Biochemist: How does an antibody grip a surface that mixes exposed aromatic and aliphatic groups with charges that prefer water? The target is a YgiT-type zinc finger protein from Moorella, possibly just one domain of it.

Target sequence: MGGSQVKRYCYWCDKDVDYRTVEKVATVEIRGVRVAYPAKIALCCECGKEIYVPGFDDANIENAQRAYREKVEKGYA

Starting Fv: VH: EVQLQQSGTVLARPGASVKMSCEASGYTSKNYDIHWLKKRPGQGLEWIGTIKLAFLDTSYNQRFKGKAKLTAVTSTSTAYMELSSLTNEDSAVYYCTRTVKGVFIKDILFYWGQGTTLTVSS VL: DIQMTQTTSSLSASLGDRVTISCRASQDISNYLTWYQQKPDGTVKLLIYYASDLRSGVPSRFSGSGSGTDYSLTISNLEQEDVANYFCQQGDELPYTFGGGTKLEIK

Folding the sequences together gives this model.
């Protein structure tokens, strides 16, 4: 609970920064199919812009692909 | 640091095909796009297309459909562009770029390769 | 396709000068405007993104401004290293399109 978070590189600020996490619904188009998925994003505490955190990216990609497969399986969803 | 190393200068004959490469090194994720651009002397840059590594999707400028084919090998972090049916109009410097990308931000062509010069002559 | 126009193809200026390079889009691009520097050796560097945000490591004498269809790059206190070709790019919609460039020389 009181432990510090690992800093991540912010390419906007060109340095390692603290970040905060935001979760919200995102959309993406995959092979012409628009899907909605839950996204977890990291925001630079210095500039407020989106930055890369490896585990977040992987989870977001997996969630988008799952939403795509489910929509395609239903055919008309 | 992300660095993009492009393959070397190509000399080709009209009608041939060429395949050039763009290898990324440094900090890498699965969720990035590689964009390809054409620069001829005295002209502005033209956007050829993009390949998205996360989904293996491609998108092409209509002007380059049938001319360019974009592929990638994720295990080596290398993108490829094949140009077919070459003519003098294809003589140019070709750049690859890697985006800075996020869930809610539009792509910025942030990292650039050094360019590959293609000369097509008979 | 969105057309990007840089009406000035070349500029000649003195060391220490301030110059402004204009870029106009054929439609509103919502500040998705990027400025690039191409050095004589062919190296391309992003200077400014989102119309006015300076890339970290780019000298503060570079600045961007504008909105809607009209955008500008301003270079203050010109230095010899600023000899380059400068072009704008819209990133609002595909296909991405570029201005024709403005070649800056120091006399």
């Amino acid at each position: 609970m009181g432990g510090s978070q690992v800093k991540r590189y912010c390419y906007w600020c060109d340095k390692d920064v603290d970040y905060r996490t935001v979760e919200k619904v995102a959309t993406v188009e995959i092979r012409g199919v628009r899907v909605a998925y839950p996204a977890k994003i990291a925001l630079c505490c210095e500039c407020g812009k989106e930055i890369y955190v490896p585990g977040f990216d992987d989870a977001n990609i997996e969630n988008a692909q799952r939403a795509y497969r489910e929509k395609v399986e239903k055919g008309y969803a | 640091e992300v660095q993009l190393q492009q393959s070397g200068t190509v000399l080709a004959r009209p009608g041939a095909s060429v395949k050039m490469s763009c290898e990324a090194s440094g900090y890498t994720s699965k969720n990035y796009d590689i964009h390809w651009l054409k620069k001829r002397p005295g002209q502005g840059l033209e956007w050829i297309g993009t390949i998205k590594l996360a989904f293996l999707d491609t998108s092409y400028n209509q002007r380059f459909k049938g001319k360019a084919k974009l592929t990638a090998v994720t295990s080596t972090s290398t993108a490829y562009m094949e140009l077919s049916s070459l003519t003098n109009e294809d003589s140019a410097v070709y750049y690859c770029t890697r985006t800075v990308k996020g869930v809610f931000i539009k792509d910025i062509l942030f990292y650039w390769g050094q360019g590959t010069t293609l000369t097509v002559s008979s | 396709d969105i057309q990007m126009t840089q009406t000035t193809s070349s500029l000649s200026a003195s060391l220490g000068d301030r110059v402004t390079i204009s870029c106009r889009a054929s439609q509103d691009i919502s500040n998705y405007l990027t400025w690039y520097q191409q050095k004589p050796d062919g190296t391309v560097k992003l200077l400014i993104y989102y119309a006015s945000d300076l890339r970290s490591g780019v000298p503060s004498r570079f600045s961007g401004s504008g909105s809607g269809t009209d955008y500008s790059l301003t270079i203050s206190n010109l230095e010899q290293e600023d000899v380059a070709n400068y072009f704008c790019q819209q990133g609002d919609e595909l296909p991405y399109t570029f201005g024709g460039g403005t070649k800056l020389e120091i006399k």

Structural biologist: It has to cover the greasy patches while leaving polar groups with partners. All structures here are computed, and each effect on binding is a model's judgment of the interface, not a measurement. Numbering runs sequentially along each chain. Antibody residues carry HC or LC, for heavy or light chain; unlabelled residues are the target's.

Biochemist: What does HC p.Phe55Ile/p.Gly102Pro do to the starting design?

Structural biologist: The predicted effect is strongly negative. In CDR-H2, HC Phe55 lies against Ile30, Ala64 and Gln65, while HC Gly102 in CDR-H3 grazes Glu50. The mutant cannot be placed reliably. Losing the ring or stiffening the loop could be responsible.

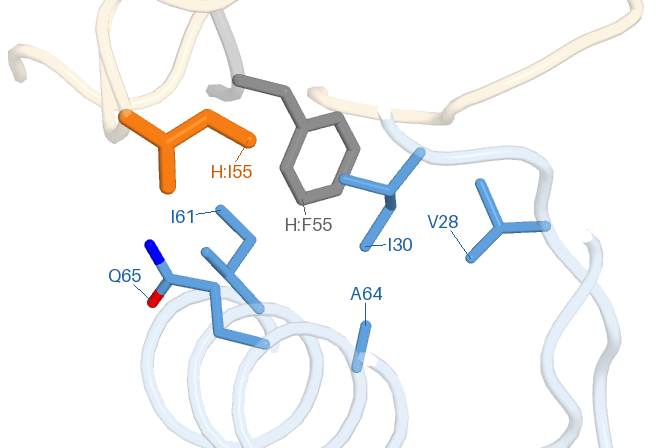
HC p.Phe55Ile near target Ile30, Ala64 and Gln65, with the old side chain gray, the new one orange and target residues blue. Throughout, dashed lines are the polar contacts of just the one model drawn; the text goes by what most predictions agree on, which may be fewer bonds.

Biochemist: And HC p.Asp33Tyr/p.Ala54Val/p.Val100Ile/p.Val103Ile?

Structural biologist: It is a poorer predicted binder, with an uncertain pose. Originally HC Ala54 meets Ile61, HC Val100 meets Tyr11 and Trp12, and HC Val103 meets Ile41; HC Asp33 has no regular partner. Every replacement is larger, so crowding is plausible.

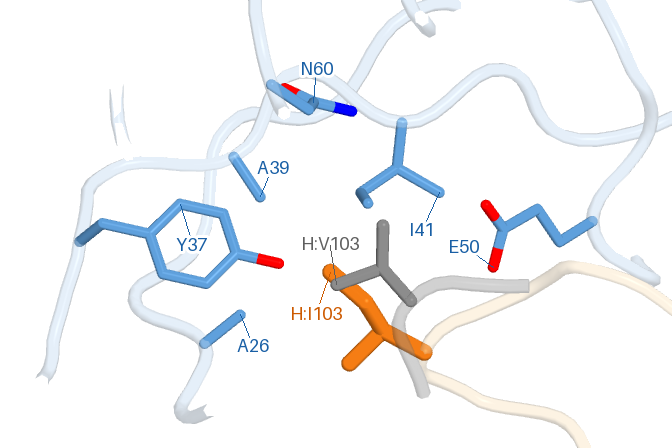
HC p.Val103Ile near target Ala39, Ile41 and Glu50.

Biochemist: What about HC p.Ser29Phe/p.Asn31Tyr/p.Lys101Thr/p.Val103Pro?

Structural biologist: The score is essentially unchanged. In CDR-H1, HC Phe29 gives up serine's hydrogen bond to Asp57, while HC Tyr31 gains one to Asp58. HC Pro103 touches Ala39 and Ile41 but loses the backbone hydrogen bond to Glu50, and HC position 101 stays peripheral. Gains may offset losses.

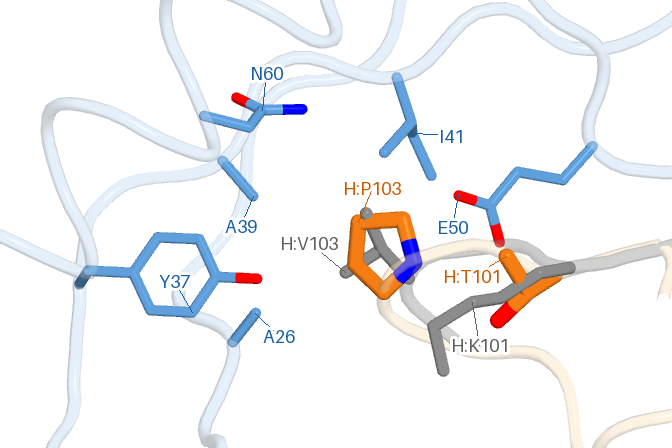
HC p.Val103Pro/p.Lys101Thr with target Ala39, Ile41 and Glu50.

Biochemist: On the light chain, LC p.Tyr49Asn/p.Ser56Gly?

Structural biologist: The predicted effect is neutral. Framework residue LC Asn49 still touches Trp12, and LC Gly56 in CDR-L2 gains backbone hydrogen bonding with Tyr11 and Trp12. However, HC Val100 and HC Ile108 leave Trp12, perhaps cancelling any benefit.

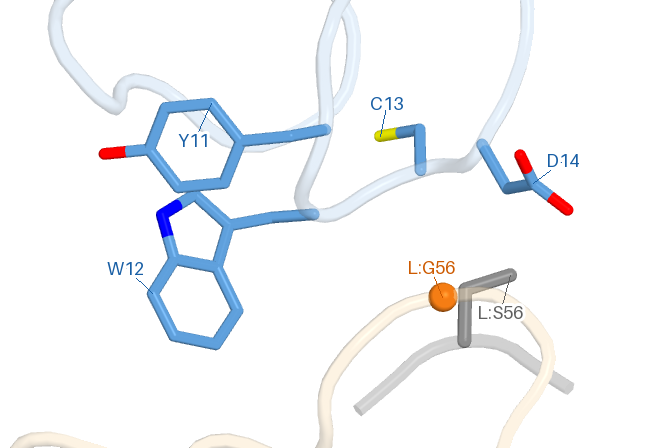
LC p.Ser56Gly beside target Tyr11 and Trp12.

Biochemist: How does HC p.Phe55Tyr/p.Ile105Arg fare?

Structural biologist: About level by the score. HC Tyr55 keeps the ring's contacts and adds Val28. HC Arg105 loses isoleucine's contact with Trp12 without finding another, and HC Val103 slips off Ile41 and Glu50. The starting design remains the running best.

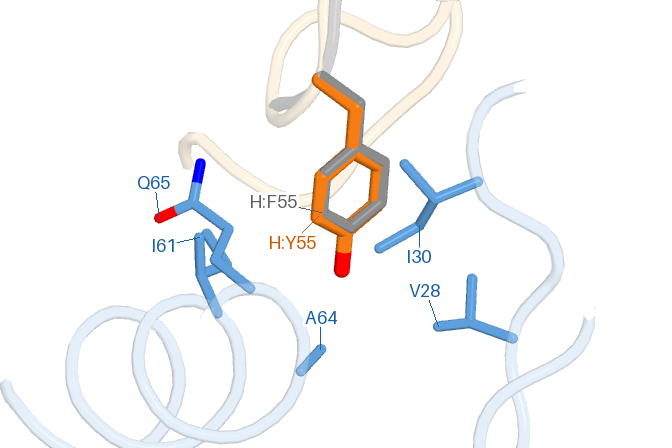
HC p.Phe55Tyr among target Val28, Ile30, Ala64 and Gln65.

Biochemist: And HC p.Ile105Gln alone?

Structural biologist: It is predicted to strengthen binding and becomes the running best. The residue leaves Trp12 for Lys49 and Glu50, hydrogen bonding through its own backbone and to the backbone of Glu50. A neutral amide can both donate and accept, which probably suits this charged loop better than a hydrocarbon does.

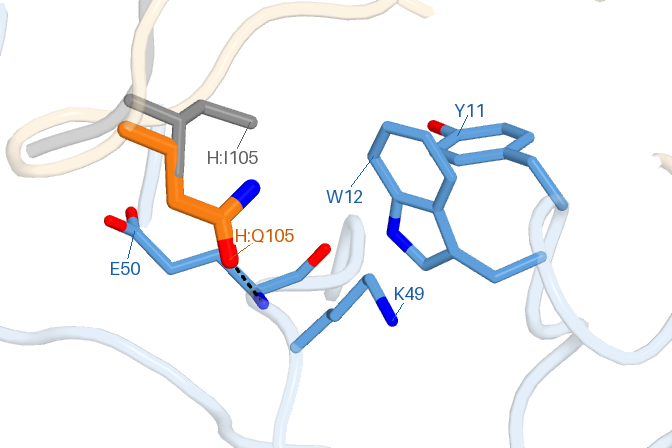
HC p.Ile105Gln with target Trp12, Lys49 and Glu50.

Biochemist: On that background, what does HC p.Val100Gln do?

Structural biologist: The score hardly moves, so it is set aside. Glutamine rests against Tyr11 and Trp12 as valine does, its methylenes presumably supplying similar nonpolar surface.

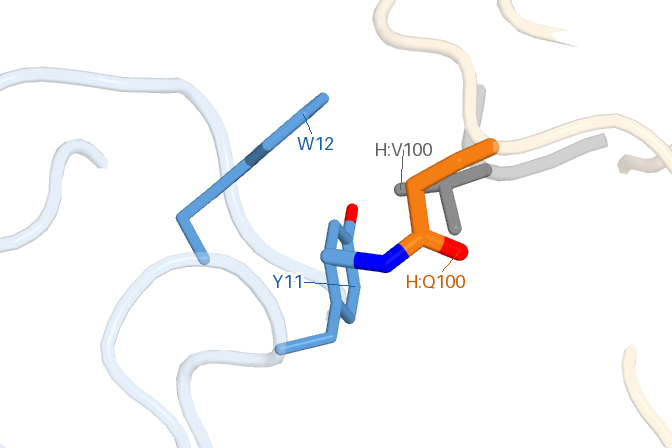
HC p.Val100Gln beside target Tyr11 and Trp12.

Biochemist: What of HC p.Lys30Arg/p.Ile108Val?

Structural biologist: It is an equivalent predicted binder and is not kept. HC Arg30 forms a salt bridge with Asp58, where lysine has no lasting partner, and the smaller HC Val108 still reaches Trp12. A new ion pair need not pay, since both charges must shed some water.

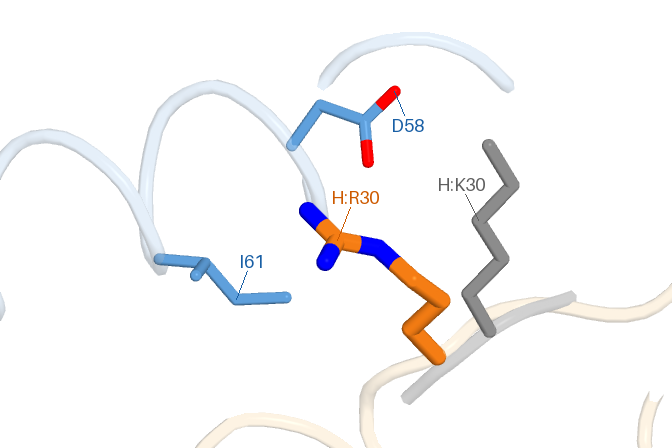
HC p.Lys30Arg near target Asp58 and Ile61.

Biochemist: And HC p.Val100Gln/p.Phe110Met?

Structural biologist: Superior by the score, so both mutations join the running best. HC position 110 trades Trp12 for Tyr11, while HC Gln100 keeps only Trp12. Elsewhere, LC Arg55 hydrogen bonds to Tyr11 and HC Lys52 to the Glu29 backbone. Since the glutamine alone is neutral, I infer that flexible methionine helps the fit, possibly in partnership with it.

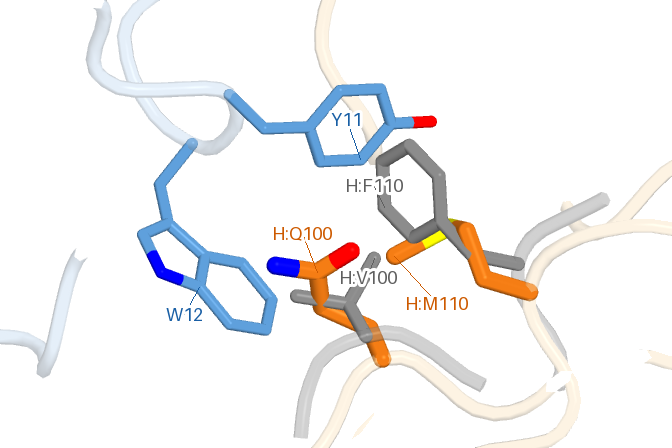
HC p.Val100Gln/p.Phe110Met at target Tyr11 and Trp12.

Biochemist: What happens with HC p.Ser29His/p.Lys30Leu/p.Phe104Tyr/p.Ile108Leu?

Structural biologist: It is predicted to weaken binding greatly, and no dependable pose emerges. In the running best, HC Phe104 covers Lys24, Val25, Ala26 and Ile41, where a hydroxyl might fit badly. But the mutations also remove the HC Ser29 hydrogen bond to Asp57, reshape HC Ile108 against Trp12 and remove a charge near Ile61, so the cause is unresolved.

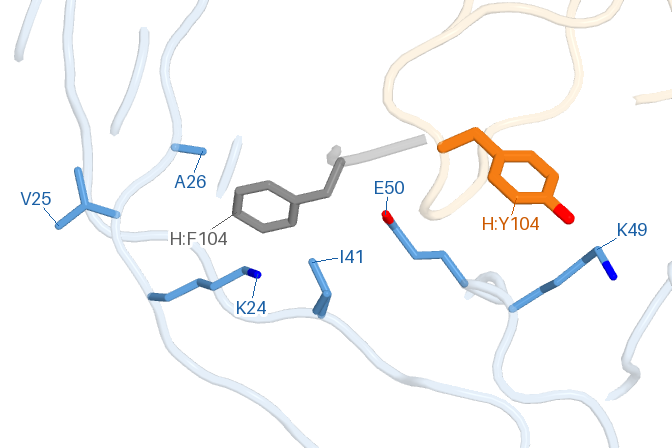
HC p.Phe104Tyr laid onto the earlier pose, near target Lys24, Ala26 and Ile41.

Biochemist: And HC p.Val103Pro by itself?

Structural biologist: A much poorer predicted binder, with no trustworthy placement. Valine touches Ile41 and makes a backbone hydrogen bond with Glu50; proline lacks the amide hydrogen and restricts the loop. The earlier combination tolerates it, so the cost seems to depend on context, perhaps because HC Gln105 now also engages Glu50.

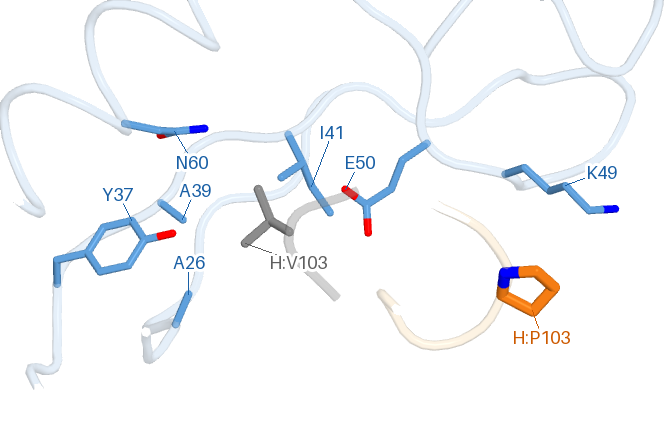
HC p.Val103Pro laid onto the earlier pose, near target Ile41 and Glu50.

Biochemist: How about HC p.Ser29Phe/p.Lys30Arg/p.Val103Pro/p.Gln105Leu?

Structural biologist: Far inferior by the score, again without a credible pose. Leucine cannot offer glutamine's side-chain hydrogen bonding at Glu50, nor phenylalanine serine's at Asp57. The proline alone could account for the drop, though, so the other mutations cannot be judged.

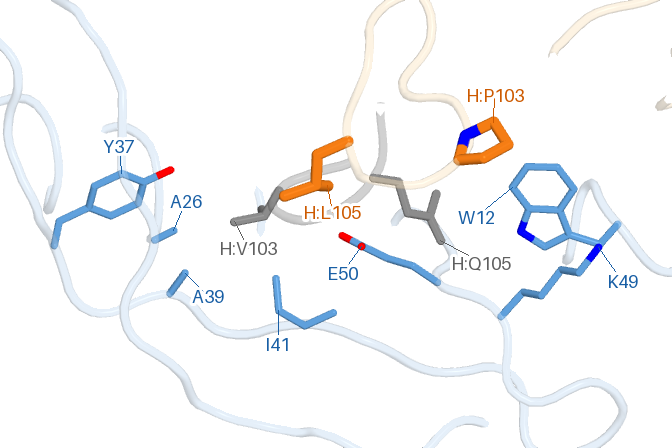
HC p.Gln105Leu/p.Val103Pro with target Ile41, Lys49 and Glu50.

Biochemist: What about HC p.Lys30Arg/p.Asn31Tyr/p.Asp107Glu with LC p.Arg55Lys?

Structural biologist: The predicted effect is positive, and all four are carried forward. HC Arg30 pairs with Asp58 and leans on Ile61, which lysine only brushes. HC Tyr31 meets Asp57 as asparagine does, HC Glu107 stays off the target, and LC Lys55 loses the hydrogen bond to Tyr11. A better fit to the helix is plausible, but no single mutation earns the credit.

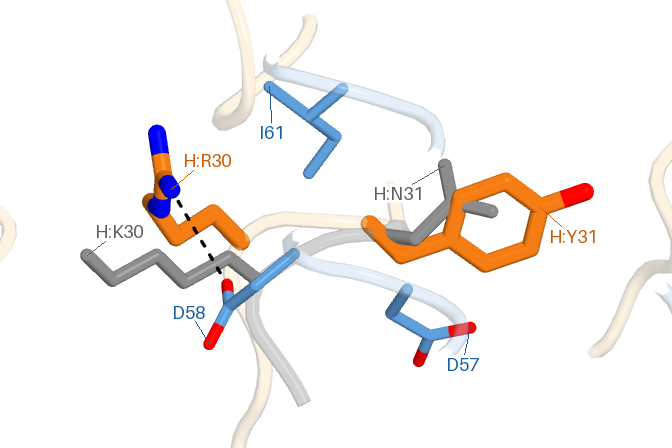
HC p.Asn31Tyr/p.Lys30Arg beside target Asp57, Asp58 and Ile61.

Biochemist: And HC p.Phe104Glu with LC p.Ser56Thr?

Structural biologist: Predicted binding weakens sharply, and the pose shifts. HC Glu104 keeps none of phenylalanine's contacts, and HC Val103 loses Ile41 and Glu50. LC Thr56 moves from Asp14 to Cys13 and the Trp12 backbone. The likelier cause is a carboxylate facing a largely nonpolar patch near acidic Glu50.

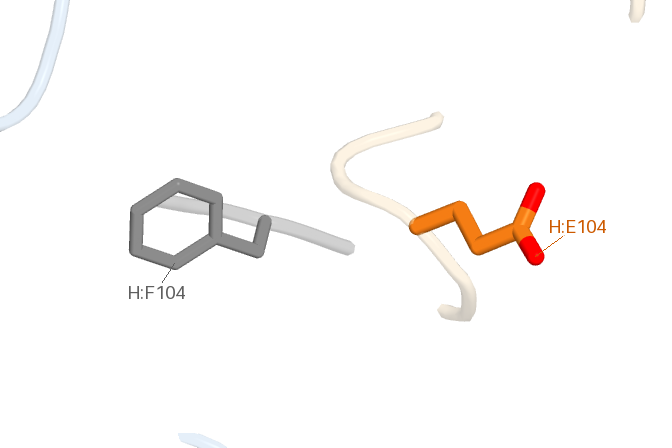
HC p.Phe104Glu, with the old binder laid onto the new pose and no target residue close enough to draw.

Biochemist: What does HC p.Tyr32Phe/p.Val103Pro do?

Structural biologist: It is markedly inferior by the score. The antibody shifts, HC Pro103 disengages, and HC Phe104 loses Lys24 and Ala26, although HC Tyr31 gains a hydrogen bond to Asp58. HC Tyr32 only skims Tyr52 before the change, so I suspect the proline.

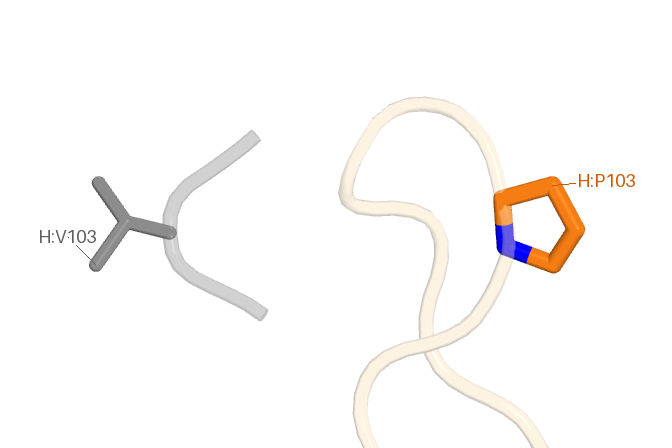
HC p.Val103Pro, with the old binder laid onto the new pose and no target residue near enough to show.

Biochemist: Which design is best overall?

Structural biologist: The one with HC p.Lys30Arg/p.Asn31Tyr/p.Val100Gln/p.Ile105Gln/p.Asp107Glu/p.Phe110Met and LC p.Arg55Lys. It is a far better predicted binder than the start, with moderate confidence in its interface.

Final Fv: VH: EVQLQQSGTVLARPGASVKMSCEASGYTSRYYDIHWLKKRPGQGLEWIGTIKLAFLDTSYNQRFKGKAKLTAVTSTSTAYMELSSLTNEDSAVYYCTRTQKGVFQKEILMYWGQGTTLTVSS VL: DIQMTQTTSSLSASLGDRVTISCRASQDISNYLTWYQQKPDGTVKLLIYYASDLKSGVPSRFSGSGSGTDYSLTISNLEQEDVANYFCQQGDELPYTFGGGTKLEIK

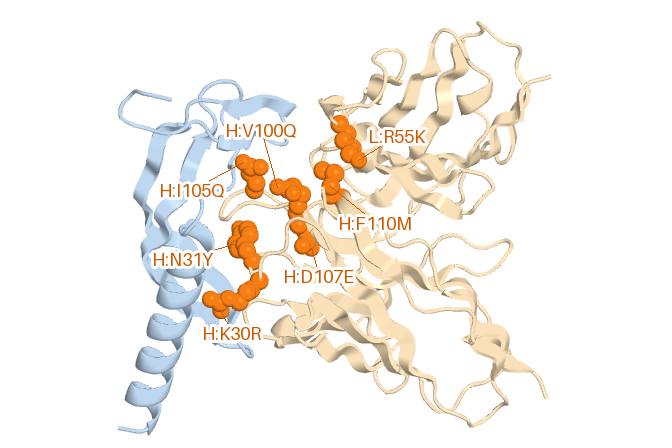
The whole final complex, with the target pale blue, the binder pale orange and side chains that differ from the start as orange spheres.

Biochemist: So what does this target want?

Structural biologist: The predictions favor a CDR-H3 with HC Val103 and HC Phe104 on the nonpolar patch around Ile41, a neutral amide at HC position 105, and all three hydrogen bonding with Glu50. Tyr11 and Trp12 suit the flexible or aliphatic side chains of HC Gln100, HC Ile108 and HC Met110, with LC Tyr49 alongside.

Around these, the favored design keeps an aromatic ring at HC position 55 against Ile30, and opposite charges paired: HC Arg30 with Asp58, and LC Asp53 with Lys49. The predictions argue against proline at HC position 103 in this loop and, less conclusively, against an acid at HC position 104 or enlarging several small contact residues at once.